# Changing a minibinder against UPF0102 protein DRJ61_00165

The target is UPF0102 protein DRJ61_00165 from Acidobacteriota.

Target sequence: MKRRSFGRFGEWAALLWLLIRGYRLRHRNWRGPSGELDLVMSRRGEIVFVEVKARSSGDFGGALGAVNRSKQAALARTASAYLSRFTLWDRPCRFDVIAIERTGRGPGFRVTHQTNAFQPDLGRRM

Starting binder sequence: MSRGEIERRLREQEERARPLQEKAERAERRLFEAMFSGDAGEEELEEELEEARRLLAIYQEMAEAMERYRELLAQ

This is the structural model for those sequences.
Amino acid sequence: MKRRSFGRFGEWAALLWLLIRGYRLRHRNWRGPSGELDLVMSRRGEIVFVEVKARSSGDFGGALGAVNRSKQAALARTASAYLSRFTLWDRPCRFDVIAIERTGRGPGFRVTHQTNAFQPDLGRRM
Amino acid sequence: MSRGEIERRLREQEERARPLQEKAERAERRLFEAMFSGDAGEEELEEELEEARRLLAIYQEMAEAMERYRELLAQ
Repeated sequence: MKRRSFGRFGEWAALLWLLIRGYRLRHRNWRGPSGELDLVMSRRGEIVFVEVKARSSGDFGGALGAVNRSKQAALARTASAYLSRFTLWDRPCRFDVIAIERTGRGPGFRVTHQTNAFQPDLGRRM
Repeated sequence: MSRGEIERRLREQEERARPLQEKAERAERRLFEAMFSGDAGEEELEEELEEARRLLAIYQEMAEAMERYRELLAQ
């Protein structure tokens, strides 16, 4: 599968992976004024913003890099817009990363779910 | 509602959800296989995605109910 097609379906794969493990979908590809949230999920009363990283590496797999500060800030602004739009500021929230990558040359893959991967300043949290 | 009644309702929901969970796990494996094999055509992938979407809608309703019961038991 081409790299673009792999990335497109990666978000669906992450969604199924999370749903089976007890997460509920709130929104997919939610667009705010400052950007897009890949997946917005909930679990046990917590709002979980999930960034999906998918790579069709044909070489040795490596750890996907951390979400850089600039991306974290953009996600924080977009998440703040989401919390305001749906009146969710009284709910705990966190930011997760799911990485999906091919292992070797066969149909094998690896899913890494990093819970609470970063804690940006939302500015209005109390 | 009593704690025992909550536990019974949770068990009932878990039993109803088991076949859907198994279907969702199969859909997950098939989607991953399609992503990495390169053998599936676009029409086959669309069918897989539509089936996954349908299963997600059903399972999400049941997962919501189970989550609520588990929260009540944790109090």

All structures and binding effects described here are computed predictions, not laboratory measurements.

## 1. L45A

After L45A, the binder is predicted to bind more loosely. L45, in the binder's second helix, rests against target F9. Alanine is probably too short to cover that ring, but the mutant cannot be placed reliably on the target, so its contacts are unknown. The starting binder remains the parent sequence.

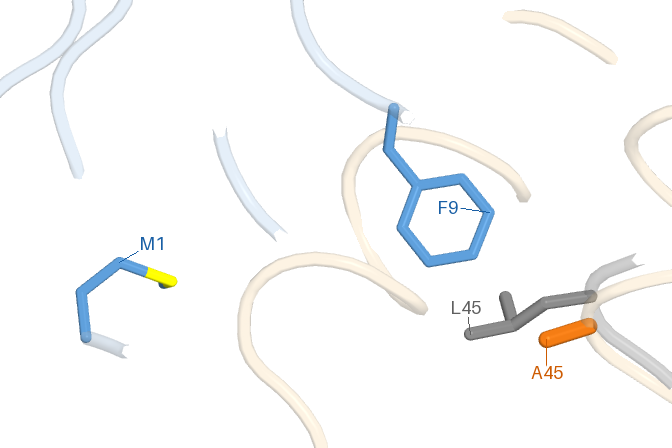
L45A beside target M1 and F9, with the old side chain in gray, the new one in orange and target residues in blue. Throughout, dashed lines are the polar contacts of just the one model drawn; the text goes by what most predictions agree on, which may be fewer bonds.

## 2. F32I

The F32I mutant is predicted to be far better able to bind the target. In the binder's first helix, F32 touches target A13, I100, F109 and V111, of which isoleucine keeps only A13 and F109. Neighbouring contacts shift too: binder E28 gains target L16 and binder E33 gains target F109, while binder L31 loses target W12. Removing the bulky ring may let the helix settle better. This becomes the parent sequence.

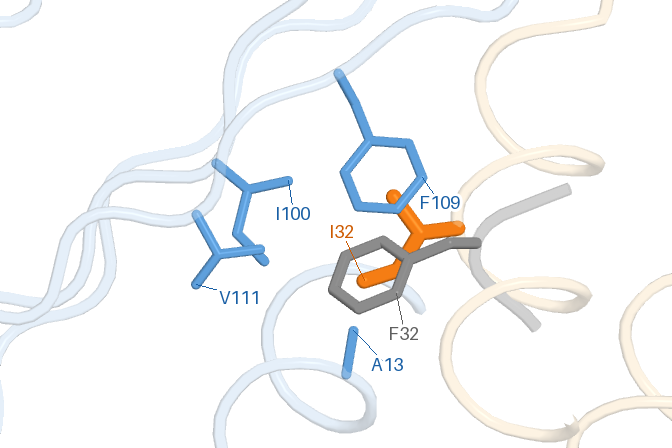
F32I with target A13, I100, F109 and V111.

## 3. E33T

Next is E33T, and the predicted call is sharply reduced binding. Binder E33 lies against target F109, which threonine hardly reaches, and binder L56 also loses target L16. Threonine branches close to the backbone and suits helices poorly, so it may disturb how this stretch sits. The change is dropped.

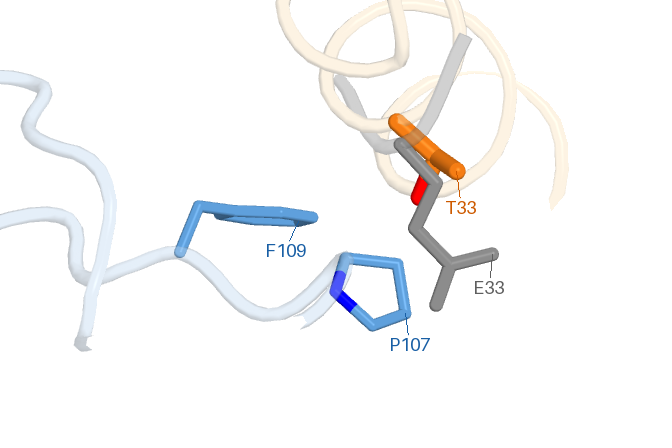
E33T with target P107 and F109.

## 4. E46P

Judged against the parent sequence, the E46P mutant's predicted hold is firmer. Binder E46, in the second helix, forms a salt bridge with target R8 and touches target F9, whereas proline has no lasting contact. That loss does not explain the gain. Binder L31 now meets target F9 and W12, so a shift in the helices may be responsible. E46P is carried forward.

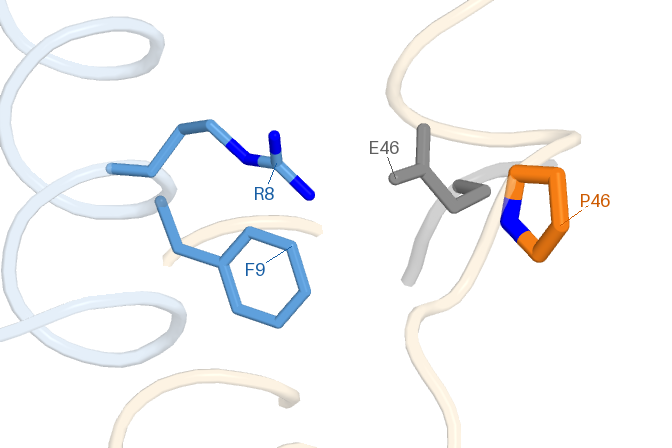
E46P with target R8 and F9.

## 5. L31F

The change is L31F, and the computed outcome is a large decline in binding. Binder L31, in the first helix, sits against target F9, W12 and A13. Phenylalanine keeps these and adds target L16, but binder I32 loses target I100 amid other rearrangements. The larger ring may crowd the facing helices out of their preferred fit. Leucine stays.

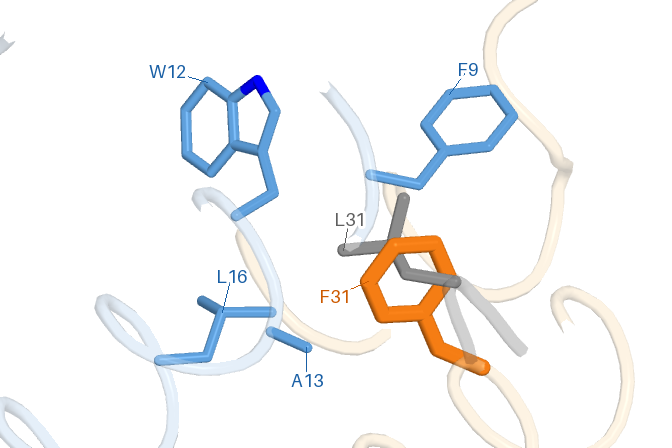
L31F with target F9, W12, A13 and L16.

## 6. A27G, M35H and L56T

After A27G, M35H and L56T together, the binder is expected to bind more loosely. Binder position 27 only grazes target L16 either way. At position 35, histidine hydrogen-bonds to the backbone of target F6 but gives up methionine's contacts with target F9 and I100. At position 56, threonine keeps target L19 and loses W12, L15 and L25.

Lost hydrophobic coverage or a flexible glycine within a helix could be responsible, but no single change can be blamed. None is kept.

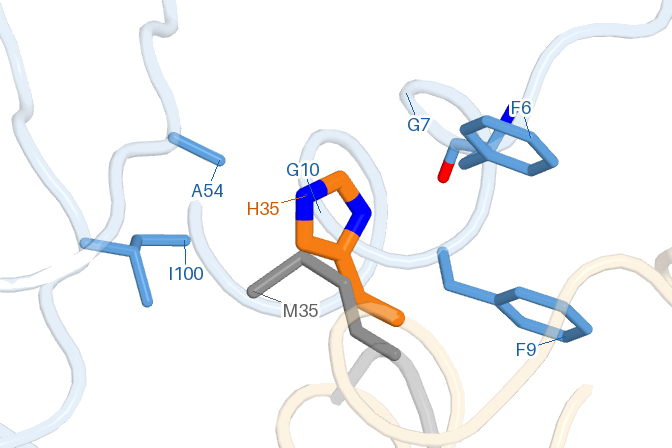
M35H with target residues including F6, F9, A54 and I100.

## 7. A24W, R53I and Y59F

Combining A24W, R53I and Y59F is expected to leave the binder much less able to bind. In the parent sequence, A24 touches target I20, R53 touches target W12, and Y59 touches target L19 and I20. The mutant has no dependable placement to compare. Tryptophan might be too large for alanine's space, though the changes cannot be separated. All are discarded.

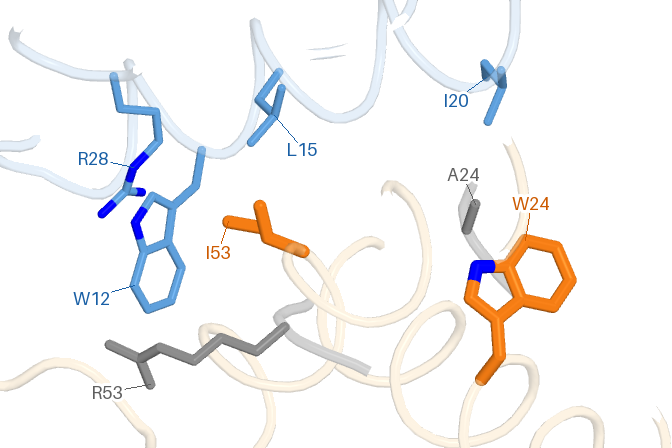
R53I and A24W with target W12, L15, I20 and R28.

## 8. E28I, P46E and L56V

Compared with the parent sequence, the mutant carrying E28I, P46E and L56V has a firmer predicted hold. Binder position 28, in the first helix, keeps target L16 and W17 and trades A13 for I20. The restored E46 regains target F9 and the salt bridge to target R8. Binder position 56 moves from target W12, L15, L19 and L25 to L16, L19 and I20.

Nonpolar side chains now converge on target L16 and I20 from both binder helices, a plausible match for that greasy surface. The credit belongs to the combination, which becomes the parent sequence.

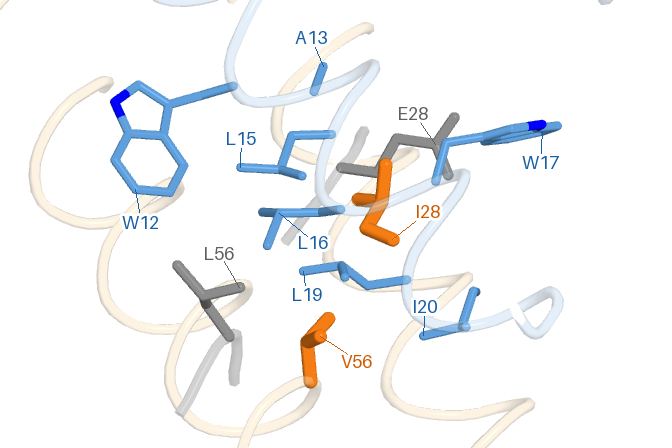
E28I and L56V with target residues including L16, W17, L19 and I20.

## 9. I32T

With I32T, the computed outcome is essentially no change in binding. Threonine keeps isoleucine's contact with target F109 but loses target A13, and binder I28 and R29 both lose target W17. A smaller, more polar side chain is apparently tolerated here. The parent sequence keeps I32.

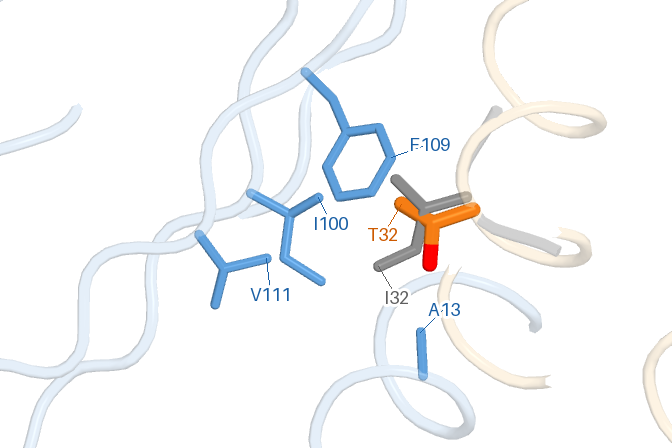
I32T with target A13, I100, F109 and V111.

## 10. I28T

After I28T, the binder is predicted to bind about as before. Isoleucine nestles against target L16, W17 and I20, while threonine only brushes them. Binder Q21 and A24 move against target I20, which may compensate. This cautions against crediting I28 alone for mutant 8. The change is not kept.

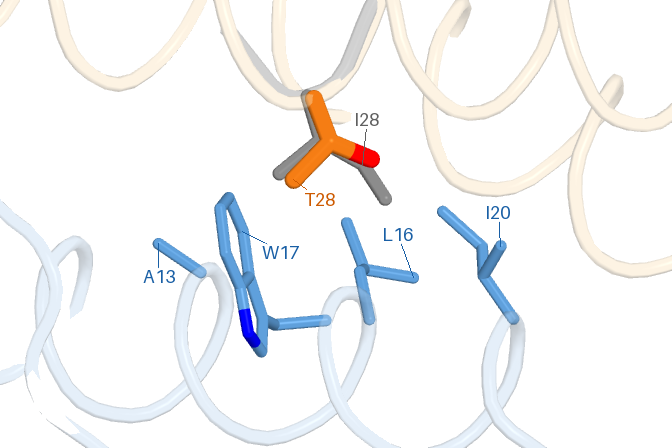
I28T with target A13, L16, W17 and I20.

## 11. E42F

The E42F mutant is predicted to be about as able to bind as the parent sequence. Binder E42, early in the second helix, hydrogen-bonds to target S5, forms a salt bridge with target R8 and touches target F9. Phenylalanine simply lies against S5 and F9, so its nonpolar contact may offset the lost polar bonds. E42 stays.

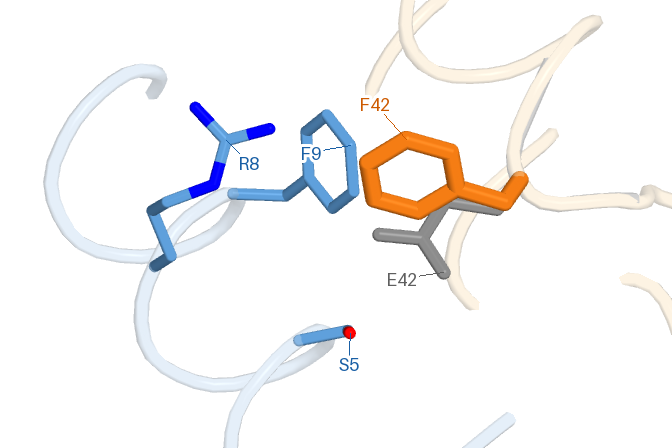
E42F with target S5, R8 and F9.

## 12. E33Q

For E33Q, the predicted call is no real effect on binding. Glutamine keeps the contact with target F109, adds one with target P107 and hydrogen-bonds to that proline's backbone. A bond to a loop may earn little when water can satisfy the same groups. The negative charge seems dispensable, but the parent sequence stands.

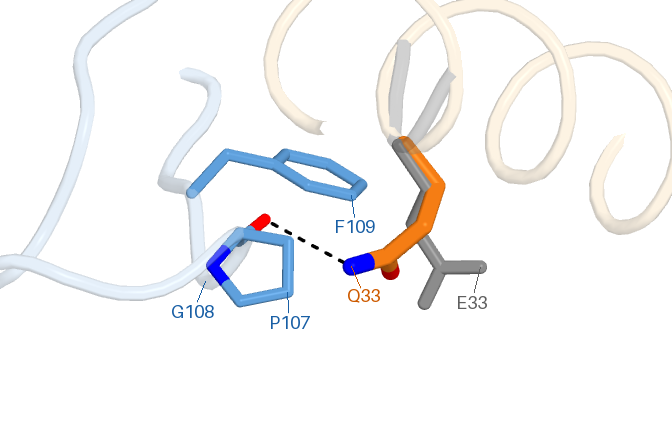
E33Q with target P107, G108 and F109.

## 13. E33A

Judged against the parent sequence, the E33A mutant's modelled hold is neither firmer nor looser. Alanine still touches target F109, so glutamate's length looks unnecessary too. Threonine's poor showing therefore more likely reflects its branched shape, although it was tried in an earlier parent sequence. E33 is retained.

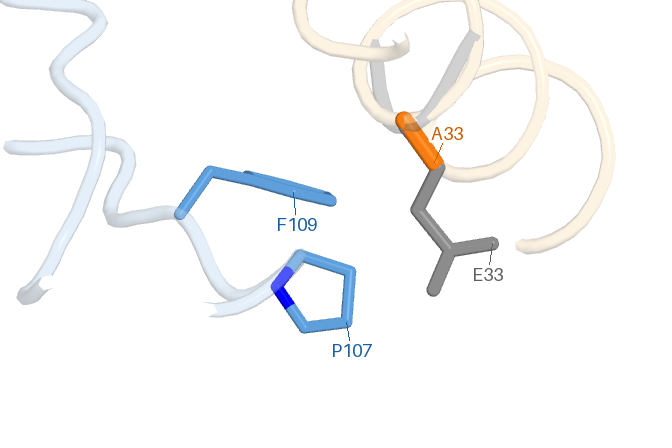
E33A with target P107 and F109.

## 14. E25P

The binder takes the change E25P, and the expected outcome is a decline in binding. E25, in the first helix, leans on target I20 and forms a salt bridge with target R21. Proline loses the bridge and scarcely meets I20, and binder Q21 and I28 lose their links to I20 as well. Lacking a backbone amide hydrogen, proline may also distort the middle of this helix. It is dropped.

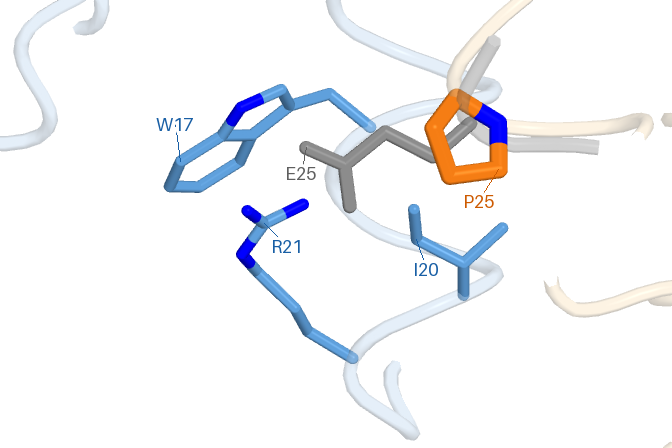
E25P with target W17, I20 and R21.

## 15. I32M

After I32M, the binder is expected to bind much as before. Methionine keeps target A13 and F109 and extends to W17, I100 and V111. It reaches everything the original phenylalanine did without an apparent penalty, which suggests the trouble was the ring's rigid bulk. The extra reach brings no clear benefit, so I32 stays.

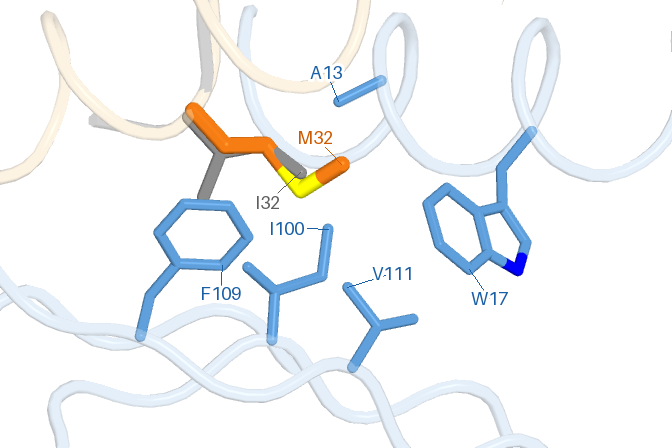
I32M with target A13, W17, I100, F109 and V111.

## 16. E46Y

E46Y is expected to leave the binder about equally able to bind. Tyrosine stays against target F9 but gives up the salt bridge to target R8, and binder E42 slips off F9. As with the earlier proline, the bridge from position 46 appears optional. The parent sequence is unchanged.

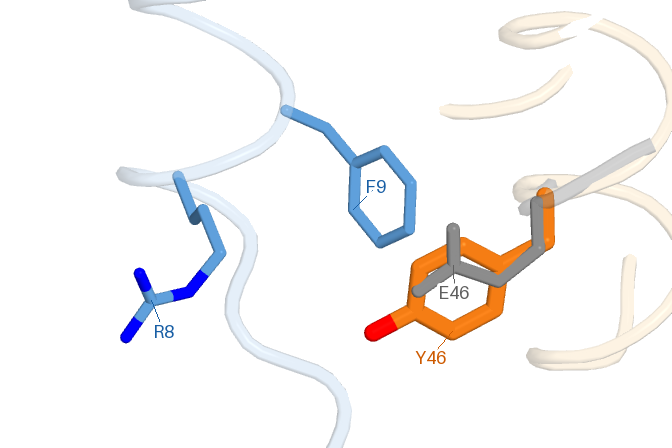
E46Y with target R8 and F9.

## 17. R53Y

On R53Y, the predicted call is that binding stays about level. Binder R53, in the second helix, lies along target W12 and L16, while tyrosine touches only W12. An aromatic ring may cover that tryptophan about as well as arginine's long side chain does. R53 is kept.

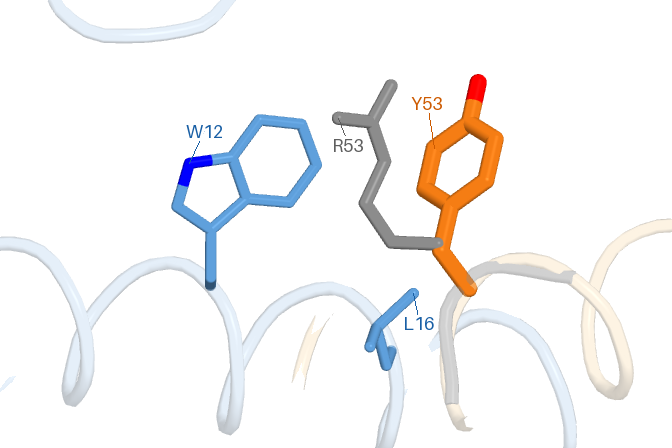
R53Y with target W12 and L16.

## 18. E46I

Set beside the parent sequence, the E46I mutant has much the same predicted hold. Like tyrosine, isoleucine keeps target F9 and loses the salt bridge to target R8. Making this position hydrophobic seems to offer no net advantage, and E46 remains.

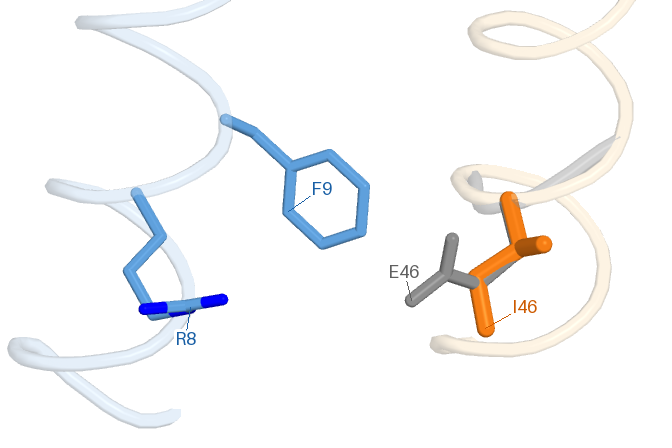
E46I with target R8 and F9.

## 19. Q21Y

The change is Q21Y, and the computed outcome for binding is no appreciable difference. Binder Q21, in the first helix, hydrogen-bonds to the backbone of target I20. Tyrosine rests against that residue instead, apparently an even trade. The change is not adopted.

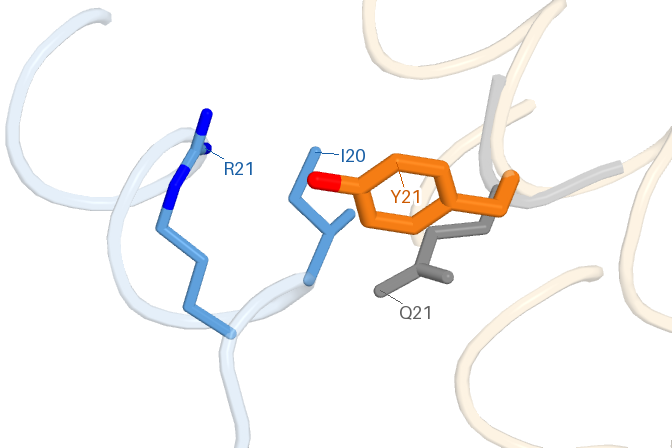
Q21Y with target I20 and R21.

## The resulting binder and what the target wants

The best design overall is mutant 8, which is predicted to bind far better than the start and has a confidently modelled interface. It carries E28I, F32I and L56V, with position 46 back at glutamate.

Final sequence: MSRGEIERRLREQEERARPLQEKAERAIRRLIEAMFSGDAGEEELEEELEEARRLVAIYQEMAEAMERYRELLAQ

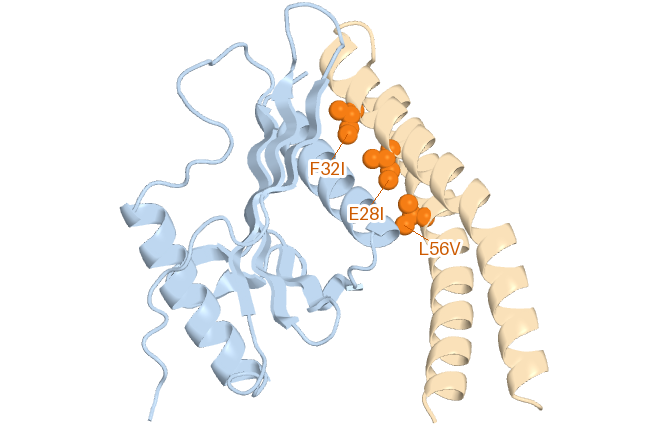
The whole final complex, with the target in pale blue, the binder in pale orange and the side chains changed from the start as orange spheres.

The predictions favor a mostly hydrophobic binder face along the target helix bearing F9, W12, A13, L16 and I20. Binder L45 and L49 cover target F9, binder L31 meets target A13, and binder I28 and V56 share target L16 and I20. Binder M35 and F36 cover target F6, with F36 also reaching target F109 and making a backbone hydrogen bond to target R102. The roles of F36 and L49 rest on the modelled structure alone, since neither is varied.

Fit appears to matter more than added contact. The predictions favor leucine over alanine at binder position 45, leucine over phenylalanine at 31, and isoleucine, methionine or threonine over phenylalanine at 32. Position 28 accepts isoleucine or threonine, and position 33 accepts helix-friendly glutamate, glutamine or alanine. Aromatic replacements at 21, 42, 46 and 53 are tolerated but bring no predicted gain.

The changes to avoid, by these predictions, are phenylalanine at binder position 31 or 32, threonine at 33, alanine at 45 and proline at 25, along with the combinations in mutants 6 and 7. Proline has to be judged by its site, since it improves predicted binding at position 46, near the start of the second helix, in an earlier parent sequence.